Designing an antibody Fv against a bacterial DUF3791 protein

A glutamine at the end of a helix marks this site on the target, a bacterial DUF3791 domain-containing protein. Near it lie a patch of aromatic side chains and a group of glutamates. The binder is an antibody Fv, made of the variable domains of a heavy chain (HC) and a light chain (LC). Every structure and outcome here is a model's prediction, with nothing measured in a laboratory.

Target sequence: MTNEMKFFLFLIERYAAAKDRLTGDVLREWDERGVTQRIFNNYETYHQERLENAFEDIDSLLTTGRHAW

Starting design: VH: QVQLVQSGGGVVQPRRSLRLSCAASGFTLSDYGMHWVRQAPGKGLEWVAVIGRYFDISYYADSVKGRFTVSRDNSKNTLYLQMNSLRAEDTSVYYCARLDSGRRPGGRIPRAFDTWGQGTLVTVSS VL: QPVLTQPPSASGSPGQRVTISCSGSSSNIGDSGINWYQQLPGTAPKLLIYSNNKRPSGVPDRFSGSKSGTSASLAISGLQSEDEAVYYCAALDSSRSYSTVFGGGTKLTVL

The two are predicted to dock like this:
Amino acid sequence: MTNEMKFFLFLIERYAAAKDRLTGDVLREWDERGVTQRIFNNYETYHQERLENAFEDIDSLLTTGRHAW
Amino acid sequence: QVQLVQSGGGVVQPRRSLRLSCAASGFTLSDYGMHWVRQAPGKGLEWVAVIGRYFDISYYADSVKGRFTVSRDNSKNTLYLQMNSLRAEDTSVYYCARLDSGRRPGGRIPRAFDTWGQGTLVTVSS
Amino acid sequence: QPVLTQPPSASGSPGQRVTISCSGSSSNIGDSGINWYQQLPGTAPKLLIYSNNKRPSGVPDRFSGSKSGTSASLAISGLQSEDEAVYYCAALDSSRSYSTVFGGGTKLTVL
Repeated sequence: MTNEMKFFLFLIERYAAAKDRLTGDVLREWDERGVTQRIFNNYETYHQERLENAFEDIDSLLTTGRHAW
Repeated sequence: QVQLVQSGGGVVQPRRSLRLSCAASGFTLSDYGMHWVRQAPGKGLEWVAVIGRYFDISYYADSVKGRFTVSRDNSKNTLYLQMNSLRAEDTSVYYCARLDSGRRPGGRIPRAFDTWGQGTLVTVSS
Repeated sequence: QPVLTQPPSASGSPGQRVTISCSGSSSNIGDSGINWYQQLPGTAPKLLIYSNNKRPSGVPDRFSGSKSGTSASLAISGLQSEDEAVYYCAALDSSRSYSTVFGGGTKLTVL
């Protein structure tokens, strides 16, 4: 398993926990909204900062279609 | 007081190796994305490398990929740049820099280098 | 070749207002905030402006930034001799794996 995939699994599990949701349900929502690949590719910046910043960015993408930065 | 203090520069011959050090104080190094930026004499800033917070994920500019390795030692709170197969075009002042990604009320997440080391000159000459 | 385009030089007399432009693309300035760094002679760069127009603590309010579309501008009012420096714009670039890209720098001369 690549380090990028390890980071993605860590990210979605922490995001799901922060939202009091099951990880599978979060993944299904991201897939339905067509953002899963975008979120995965953002490891290039998310790995550099606190996960809460990544959560804020994910929420911005879901609600506005734009990054939080 | 947040500070980055660099060491390890010098004059080396081409194809040799050198390791730069960047010691952090006033903050925990592993809590931040840490970057290397270089500046050739009389030239502009060029991004070199980053090491992130998780899973040793690191990235490199194409000009150094395969030759340079960024790493850190958390027990010493120190960032390193291992430079192998050095070339004349690697001659530069090398800066380490901390990425500020702290939250700001009512504003964007900054994603800016808020703290820089003093710079270390590396000269590669035949 | 710098990804962001800046004029190589600018000048002004003490007390005047000078602007420094920075031109990019949709993958950098158009997609993310822009930062400005001041590099005084013989020193490391210092963060001057972040998130387009915000000043870190200790940066005087005579330094200001703005952004429109894929272009950005740094303005320095009340120009002082100590403002003589090279100014760099910088942004993340989504087409380059969100690496930081810099402008080529603008050397400001105070006349």

Binder residues carry the prefix HC or LC, and residues without a prefix belong to the target. Numbering runs sequentially along each chain and follows no antibody scheme.

In the starting design, the target's Gln48 is surrounded by HC Gly33, HC His35, HC Val50, HC Arg53 and HC Leu99. The CDR-H2 loop covers the aromatic patch of Phe7, Phe10 and His47. CDR-H3 runs past Glu49, Glu52, Asn53 and Glu56 and reaches the terminal Trp69, while CDR-L3 rests against Glu44, Thr45 and Trp69.

1. With serine in place of HC Tyr54, the mutant ranks lower than the starting design. The CDR-H2 tyrosine lies against Phe7, Phe10, His47 and Leu51, whereas serine reaches only Phe7. A small polar side chain probably leaves much of this largely hydrophobic patch uncovered. Tyrosine stays.

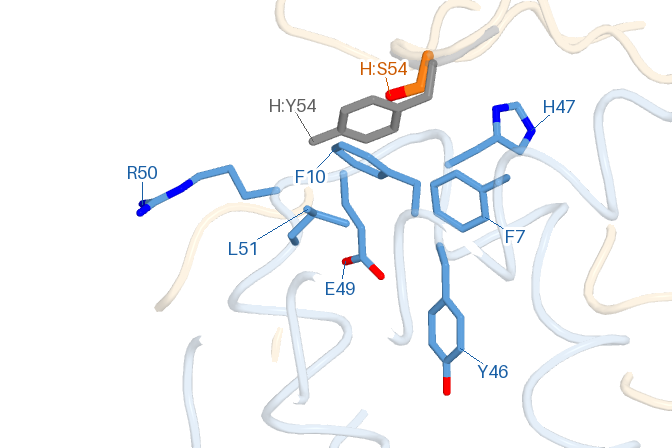
Serine in place of HC Tyr54 near Phe7, Phe10, His47 and Leu51, with the old side chain in gray, the new one in orange and the target's residues in blue. Here and below, any dashes link polar atoms that lie close in one sampled model; the text follows the consensus of the predictions, so the two can differ.

2. Isoleucine in place of HC Arg111, in CDR-H3, leaves the ranking about where it starts. The arginine forms a salt bridge with Glu49, hydrogen-bonds to Thr45 and leans on Trp69; isoleucine only grazes Gln48. Elsewhere, HC Arg108 and LC Ser97 lose their hydrogen bonds and HC Ile109 leaves Asn53, but the backbones of HC Gly102 and HC Arg104 gain hydrogen bonds to Asn53. This long loop may compensate by settling differently. The change is not kept.

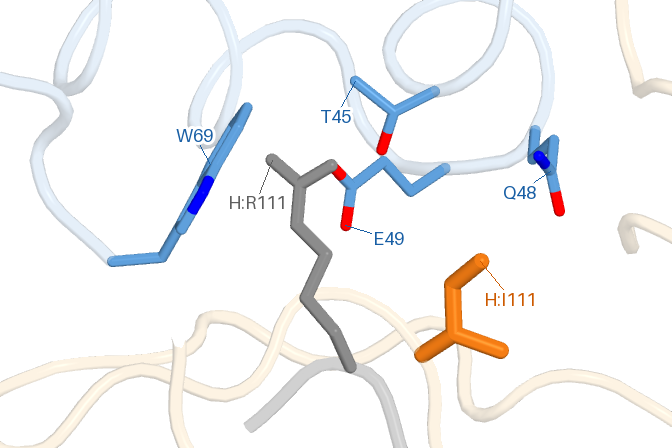
Isoleucine in place of HC Arg111, shown with Thr45, Gln48, Glu49 and Trp69.

3. Phenylalanine in place of HC Gly33 makes the Fv far less likely to bind, by the model. This CDR-H1 glycine comes close enough to Gln48 for their backbones to share a hydrogen bond. The mutant cannot be placed reliably on the target, so its contacts are unknown. The likely cause is that a bulky ring has no room at so close an approach, and glycine is retained.

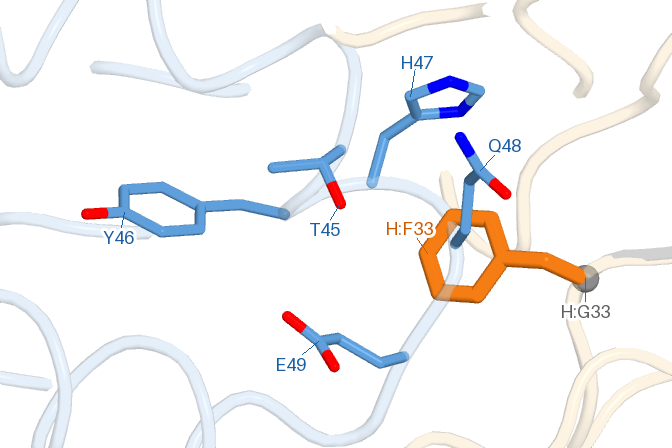
Phenylalanine in place of HC Gly33, laid onto the earlier design's pose beside His47, Gln48 and Glu49.

4. The mutant with proline in place of HC Gly52 ranks far lower than the starting design. Glycine here, in CDR-H2, only brushes His47 and Gln48, yet with proline the model finds no trustworthy arrangement of the complex. Proline restricts the backbone and removes its amide hydrogen, which may distort the loop just ahead of HC Arg53 and HC Tyr54. A residue can thus matter while making little contact itself. The change is dropped.

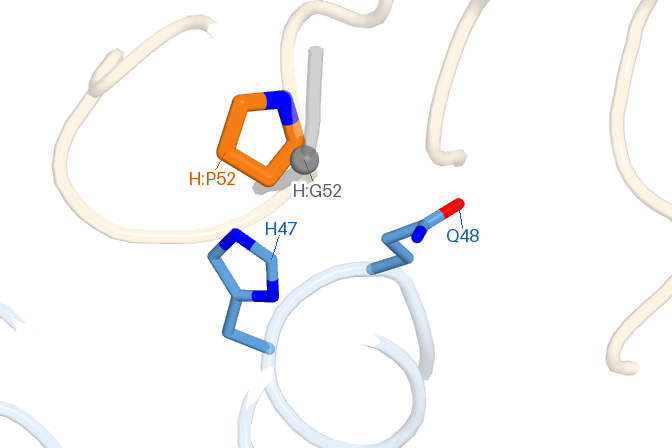
Proline in place of HC Gly52, next to His47 and Gln48.

5. Histidine in place of LC Ser97 makes no clear difference to the ranking. Either residue at this CDR-L3 position sits against Glu44 and hydrogen-bonds to it, so histidine appears to do the same job as serine. HC Arg53 gains a hydrogen bond to the backbone of Glu49, while LC Tyr98 loses its bond to His67. The starting design remains the best design so far.

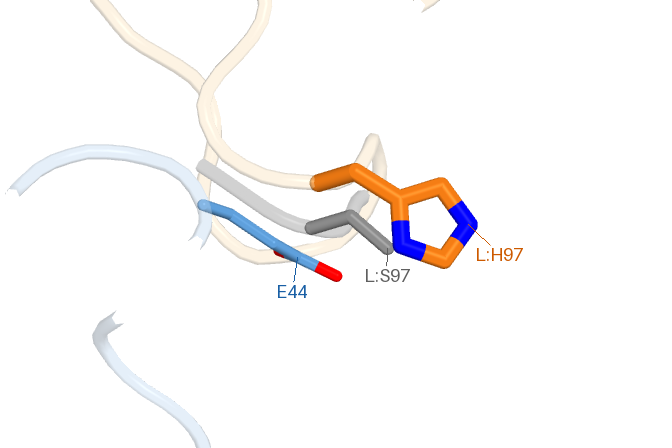
Histidine in place of LC Ser97, beside Glu44.

6. With asparagine in place of HC Arg103, the Fv is about as likely to bind as before, by the model. The CDR-H3 arginine lies along Glu52 and pairs with Glu56, while asparagine makes no lasting contact. The hydrogen bonds from LC Ser97 to Glu44 and from LC Tyr98 to His67 also disappear. Salt bridges open to water often contribute little, which may be why the loss is tolerated. Arginine stays.

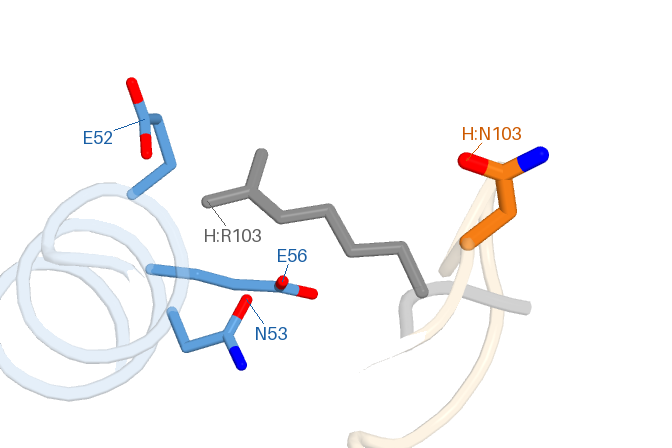
Asparagine in place of HC Arg103, shown with Glu52, Asn53 and Glu56.

7. Arginine in place of HC Ile109 ranks higher than the starting design. Both side chains rest on Asn53 from CDR-H3, and the other differences are losses: HC Arg111 no longer lies against Thr45, and LC Tyr98 gives up its bond to His67. These contacts do not explain the gain, although a positive charge may suit the neighbourhood of Glu49 and Glu56. This mutant becomes the best design so far.

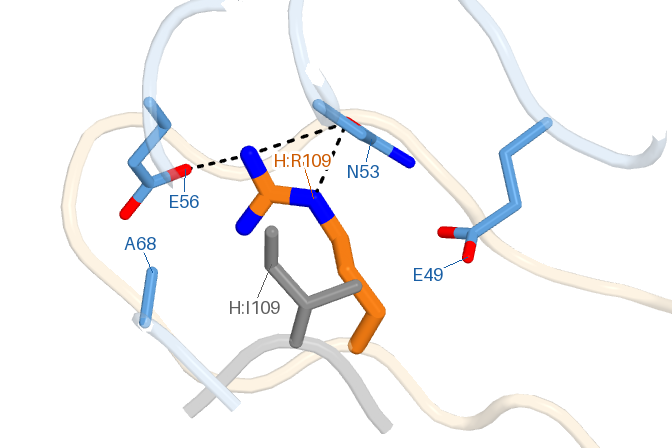
Arginine in place of HC Ile109, among Glu49, Asn53, Glu56 and Ala68.

8. Adding methionine in place of HC Ile57 lifts that design higher in the ranking. The CDR-H2 isoleucine touches Asn3, Phe7 and His47, with a backbone hydrogen bond to His47. Methionine lacks that bond but touches the same residues and extends to Glu4 and Tyr43. Its longer, unbranched side chain probably follows the helical surface more closely. Nearby, HC Tyr54 gains a hydrogen bond to the backbone of Glu49, and HC Phe55 loses touch with Asn3. The change is carried forward with HC Arg109.

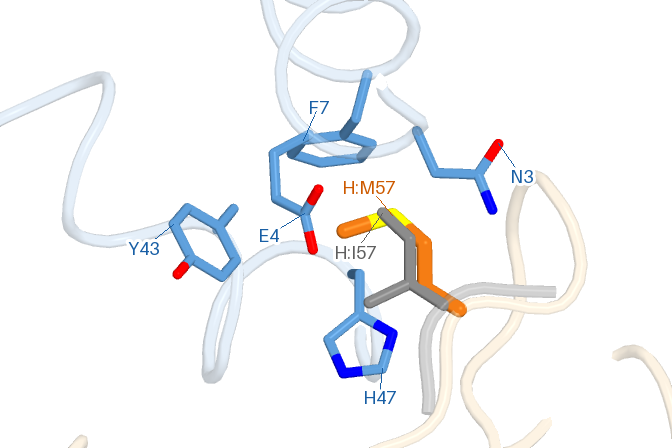
Methionine in place of HC Ile57, with Asn3, Glu4, Phe7, Tyr43 and His47.

9. Proline in place of HC Leu99 ranks lower than the best design so far. Leucine, at the base of CDR-H3, presses against Gln48, and proline has no persistent contact with the target. HC Arg111 trades its Glu49 salt bridge for a hydrogen bond to Gln48, HC Arg109 leaves Asn53, and the bond to the Glu49 backbone passes from HC Tyr54 to HC Arg53. Both looser packing around Gln48 and a shifted loop could contribute. Leucine is kept.

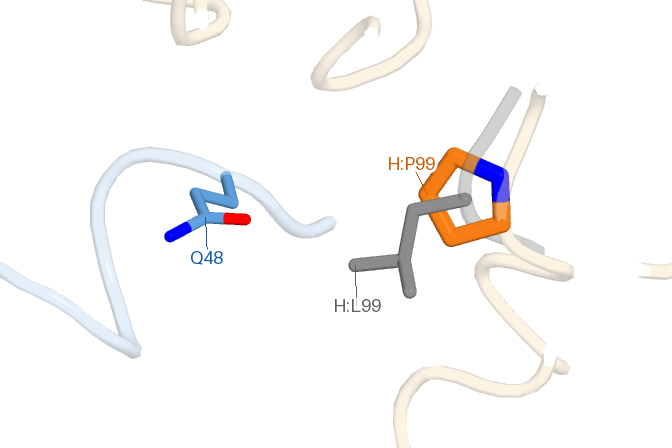
Proline in place of HC Leu99, beside Gln48.

10. The ranking holds roughly level with methionine in place of LC Asp31. This CDR-L1 position is at the rim of the interface, where either residue only skims Trp69. Exchanging a charge for a hydrophobic side chain presumably achieves little with so little surface in reach. HC Ser101 loses its backbone hydrogen bond to Asn53 at no evident cost. The change is not adopted.

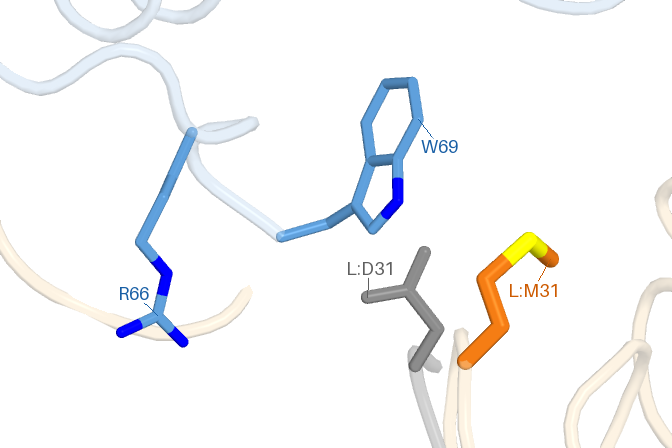
Methionine in place of LC Asp31, shown with Arg66 and Trp69.

11. By the model, leucine in place of HC His35 makes the Fv less likely to bind. The CDR-H1 histidine hydrogen-bonds to Gln48; leucine has no polar group to offer and makes no stable contact. HC Tyr54 also loses its bond to the Glu49 backbone. Added packing of HC Phe55 against Asn3, and of HC Arg103 against Arg50 and Glu52, does not make up the difference. The enclosed glutamine seems to need a polar partner, and histidine stays.

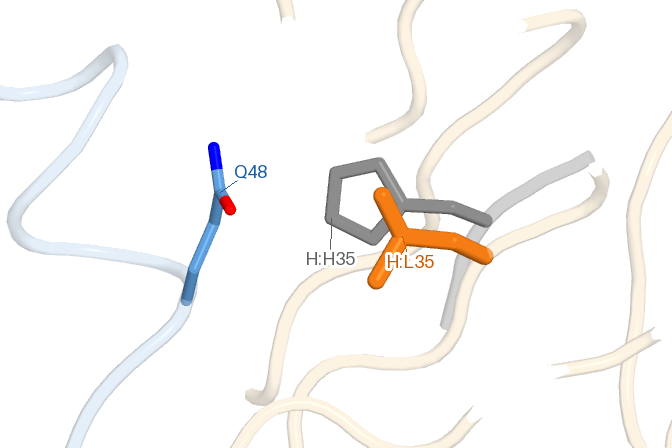
Leucine in place of HC His35, next to Gln48.

12. With alanine in place of HC Gly33, the mutant ranks higher than the best design so far. Glycine's backbone hydrogen bond with Gln48 gives way to packing between alanine and the same residue. Taken with the phenylalanine mutant, this suggests a small gap that a methyl group fills and a ring overcrowds. HC Ala33 is carried forward alongside HC Met57 and HC Arg109.

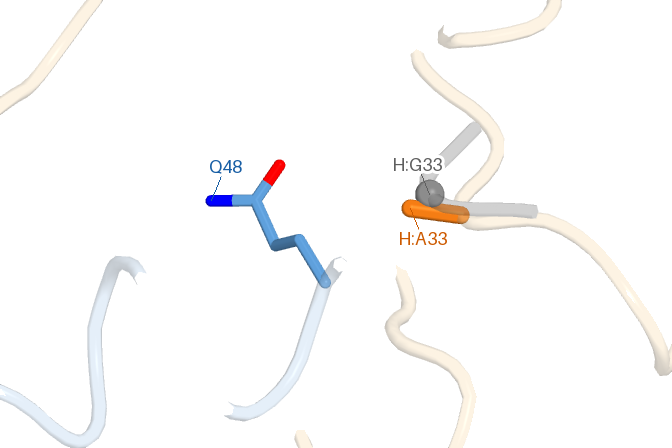
Alanine in place of HC Gly33, beside Gln48.

13. Tyrosine in place of HC Phe55 ranks about level with the best design so far. Both rings, projecting from CDR-H2, lie against Lys6, Phe7 and Phe10, and tyrosine also reaches Asn3. The shared aromatic ring appears to supply what is useful here, with the hydroxyl tolerated but adding little. Phenylalanine remains.

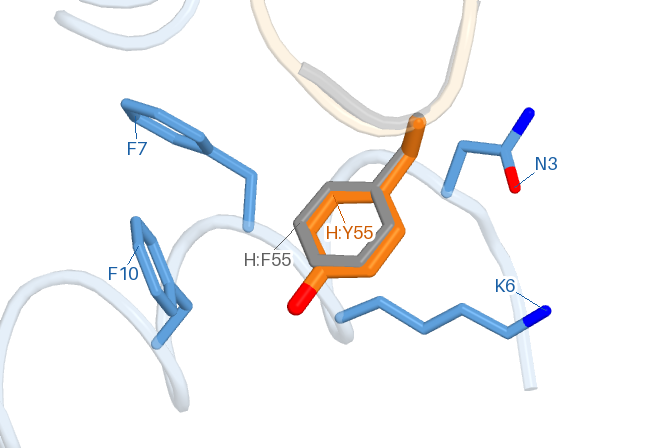
Tyrosine in place of HC Phe55, with Asn3, Lys6, Phe7 and Phe10.

14. Isoleucine in place of HC Tyr54 sends the design far lower in the ranking. It still meets Phe7 and Phe10, but loses His47, Leu51 and the hydrogen bond to the Glu49 backbone. A new contact between HC Tyr59 and Glu44 does not compensate. Since serine also falls short here, the position seems to call for tyrosine's length and flat ring, and hydrophobicity alone is not enough. Tyrosine is retained.

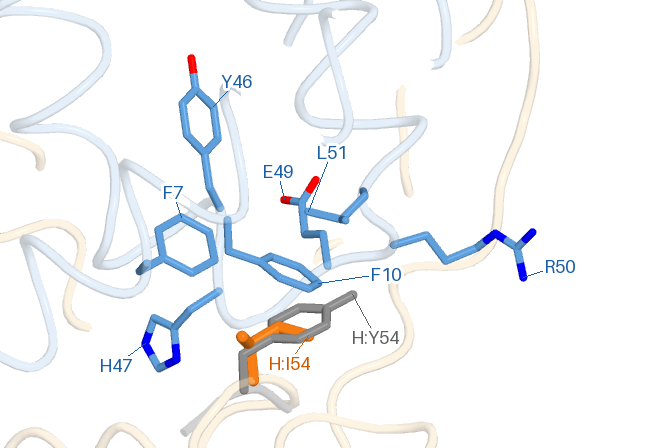
Isoleucine in place of HC Tyr54, shown with Phe7, Phe10, His47, Glu49 and Leu51.

15. Leucine in place of HC Arg109 leaves the predicted likelihood of binding essentially unchanged. In the best design so far, this arginine now forms a salt bridge with Glu49; leucine instead lies against Trp69. One interaction may stand in for the other, so positive charge alone is a doubtful explanation for arginine's earlier advantage over isoleucine. Arginine stays.

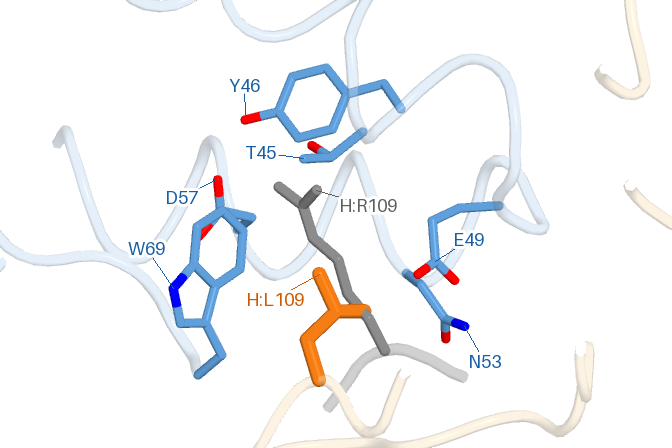
Leucine in place of HC Arg109, near Thr45, Glu49, Asn53 and Trp69.

The best design overall is mutant 12, with alanine in place of HC Gly33, methionine in place of HC Ile57 and arginine in place of HC Ile109. It ranks far higher than the starting design, and its interface is predicted with confidence.

Final design: VH: QVQLVQSGGGVVQPRRSLRLSCAASGFTLSDYAMHWVRQAPGKGLEWVAVIGRYFDMSYYADSVKGRFTVSRDNSKNTLYLQMNSLRAEDTSVYYCARLDSGRRPGGRRPRAFDTWGQGTLVTVSS VL: QPVLTQPPSASGSPGQRVTISCSGSSSNIGDSGINWYQQLPGTAPKLLIYSNNKRPSGVPDRFSGSKSGTSASLAISGLQSEDEAVYYCAALDSSRSYSTVFGGGTKLTVL

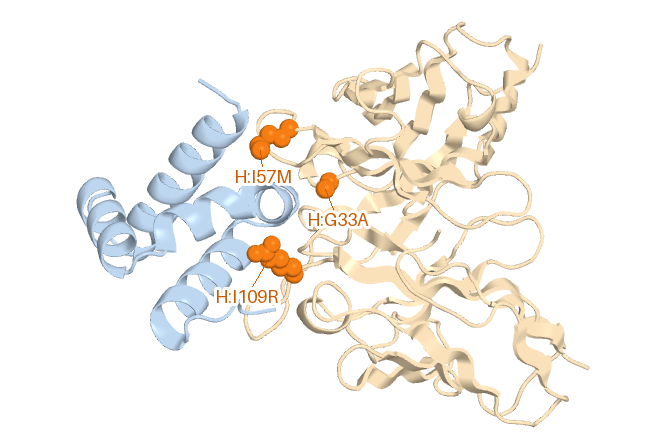
The whole final complex, with the target in pale blue, the binder in pale orange and the side chains that differ from the start as orange spheres.

Against this target, the predictions favor a close fit around Gln48: a small side chain at HC 33, where alanine does best of those tried, a hydrogen-bonding histidine at HC 35 and a leucine for packing at HC 99. They also favor broad coverage of the aromatic patch, with tyrosine at HC 54, either phenylalanine or tyrosine at HC 55 and a long, flexible methionine at HC 57.

The rest of the interface appears more forgiving. At HC 109, arginine is preferred to isoleucine, and leucine does about as well as arginine. The salt bridges from HC 103 and HC 111 can each be given up singly, and the changes tried at LC 31 and LC 97 make little difference. What the predictions advise against is a bulky ring at HC 33, loss of the polar partner at HC 35, a shorter, non-aromatic side chain at HC 54, and proline at HC 52 or HC 99.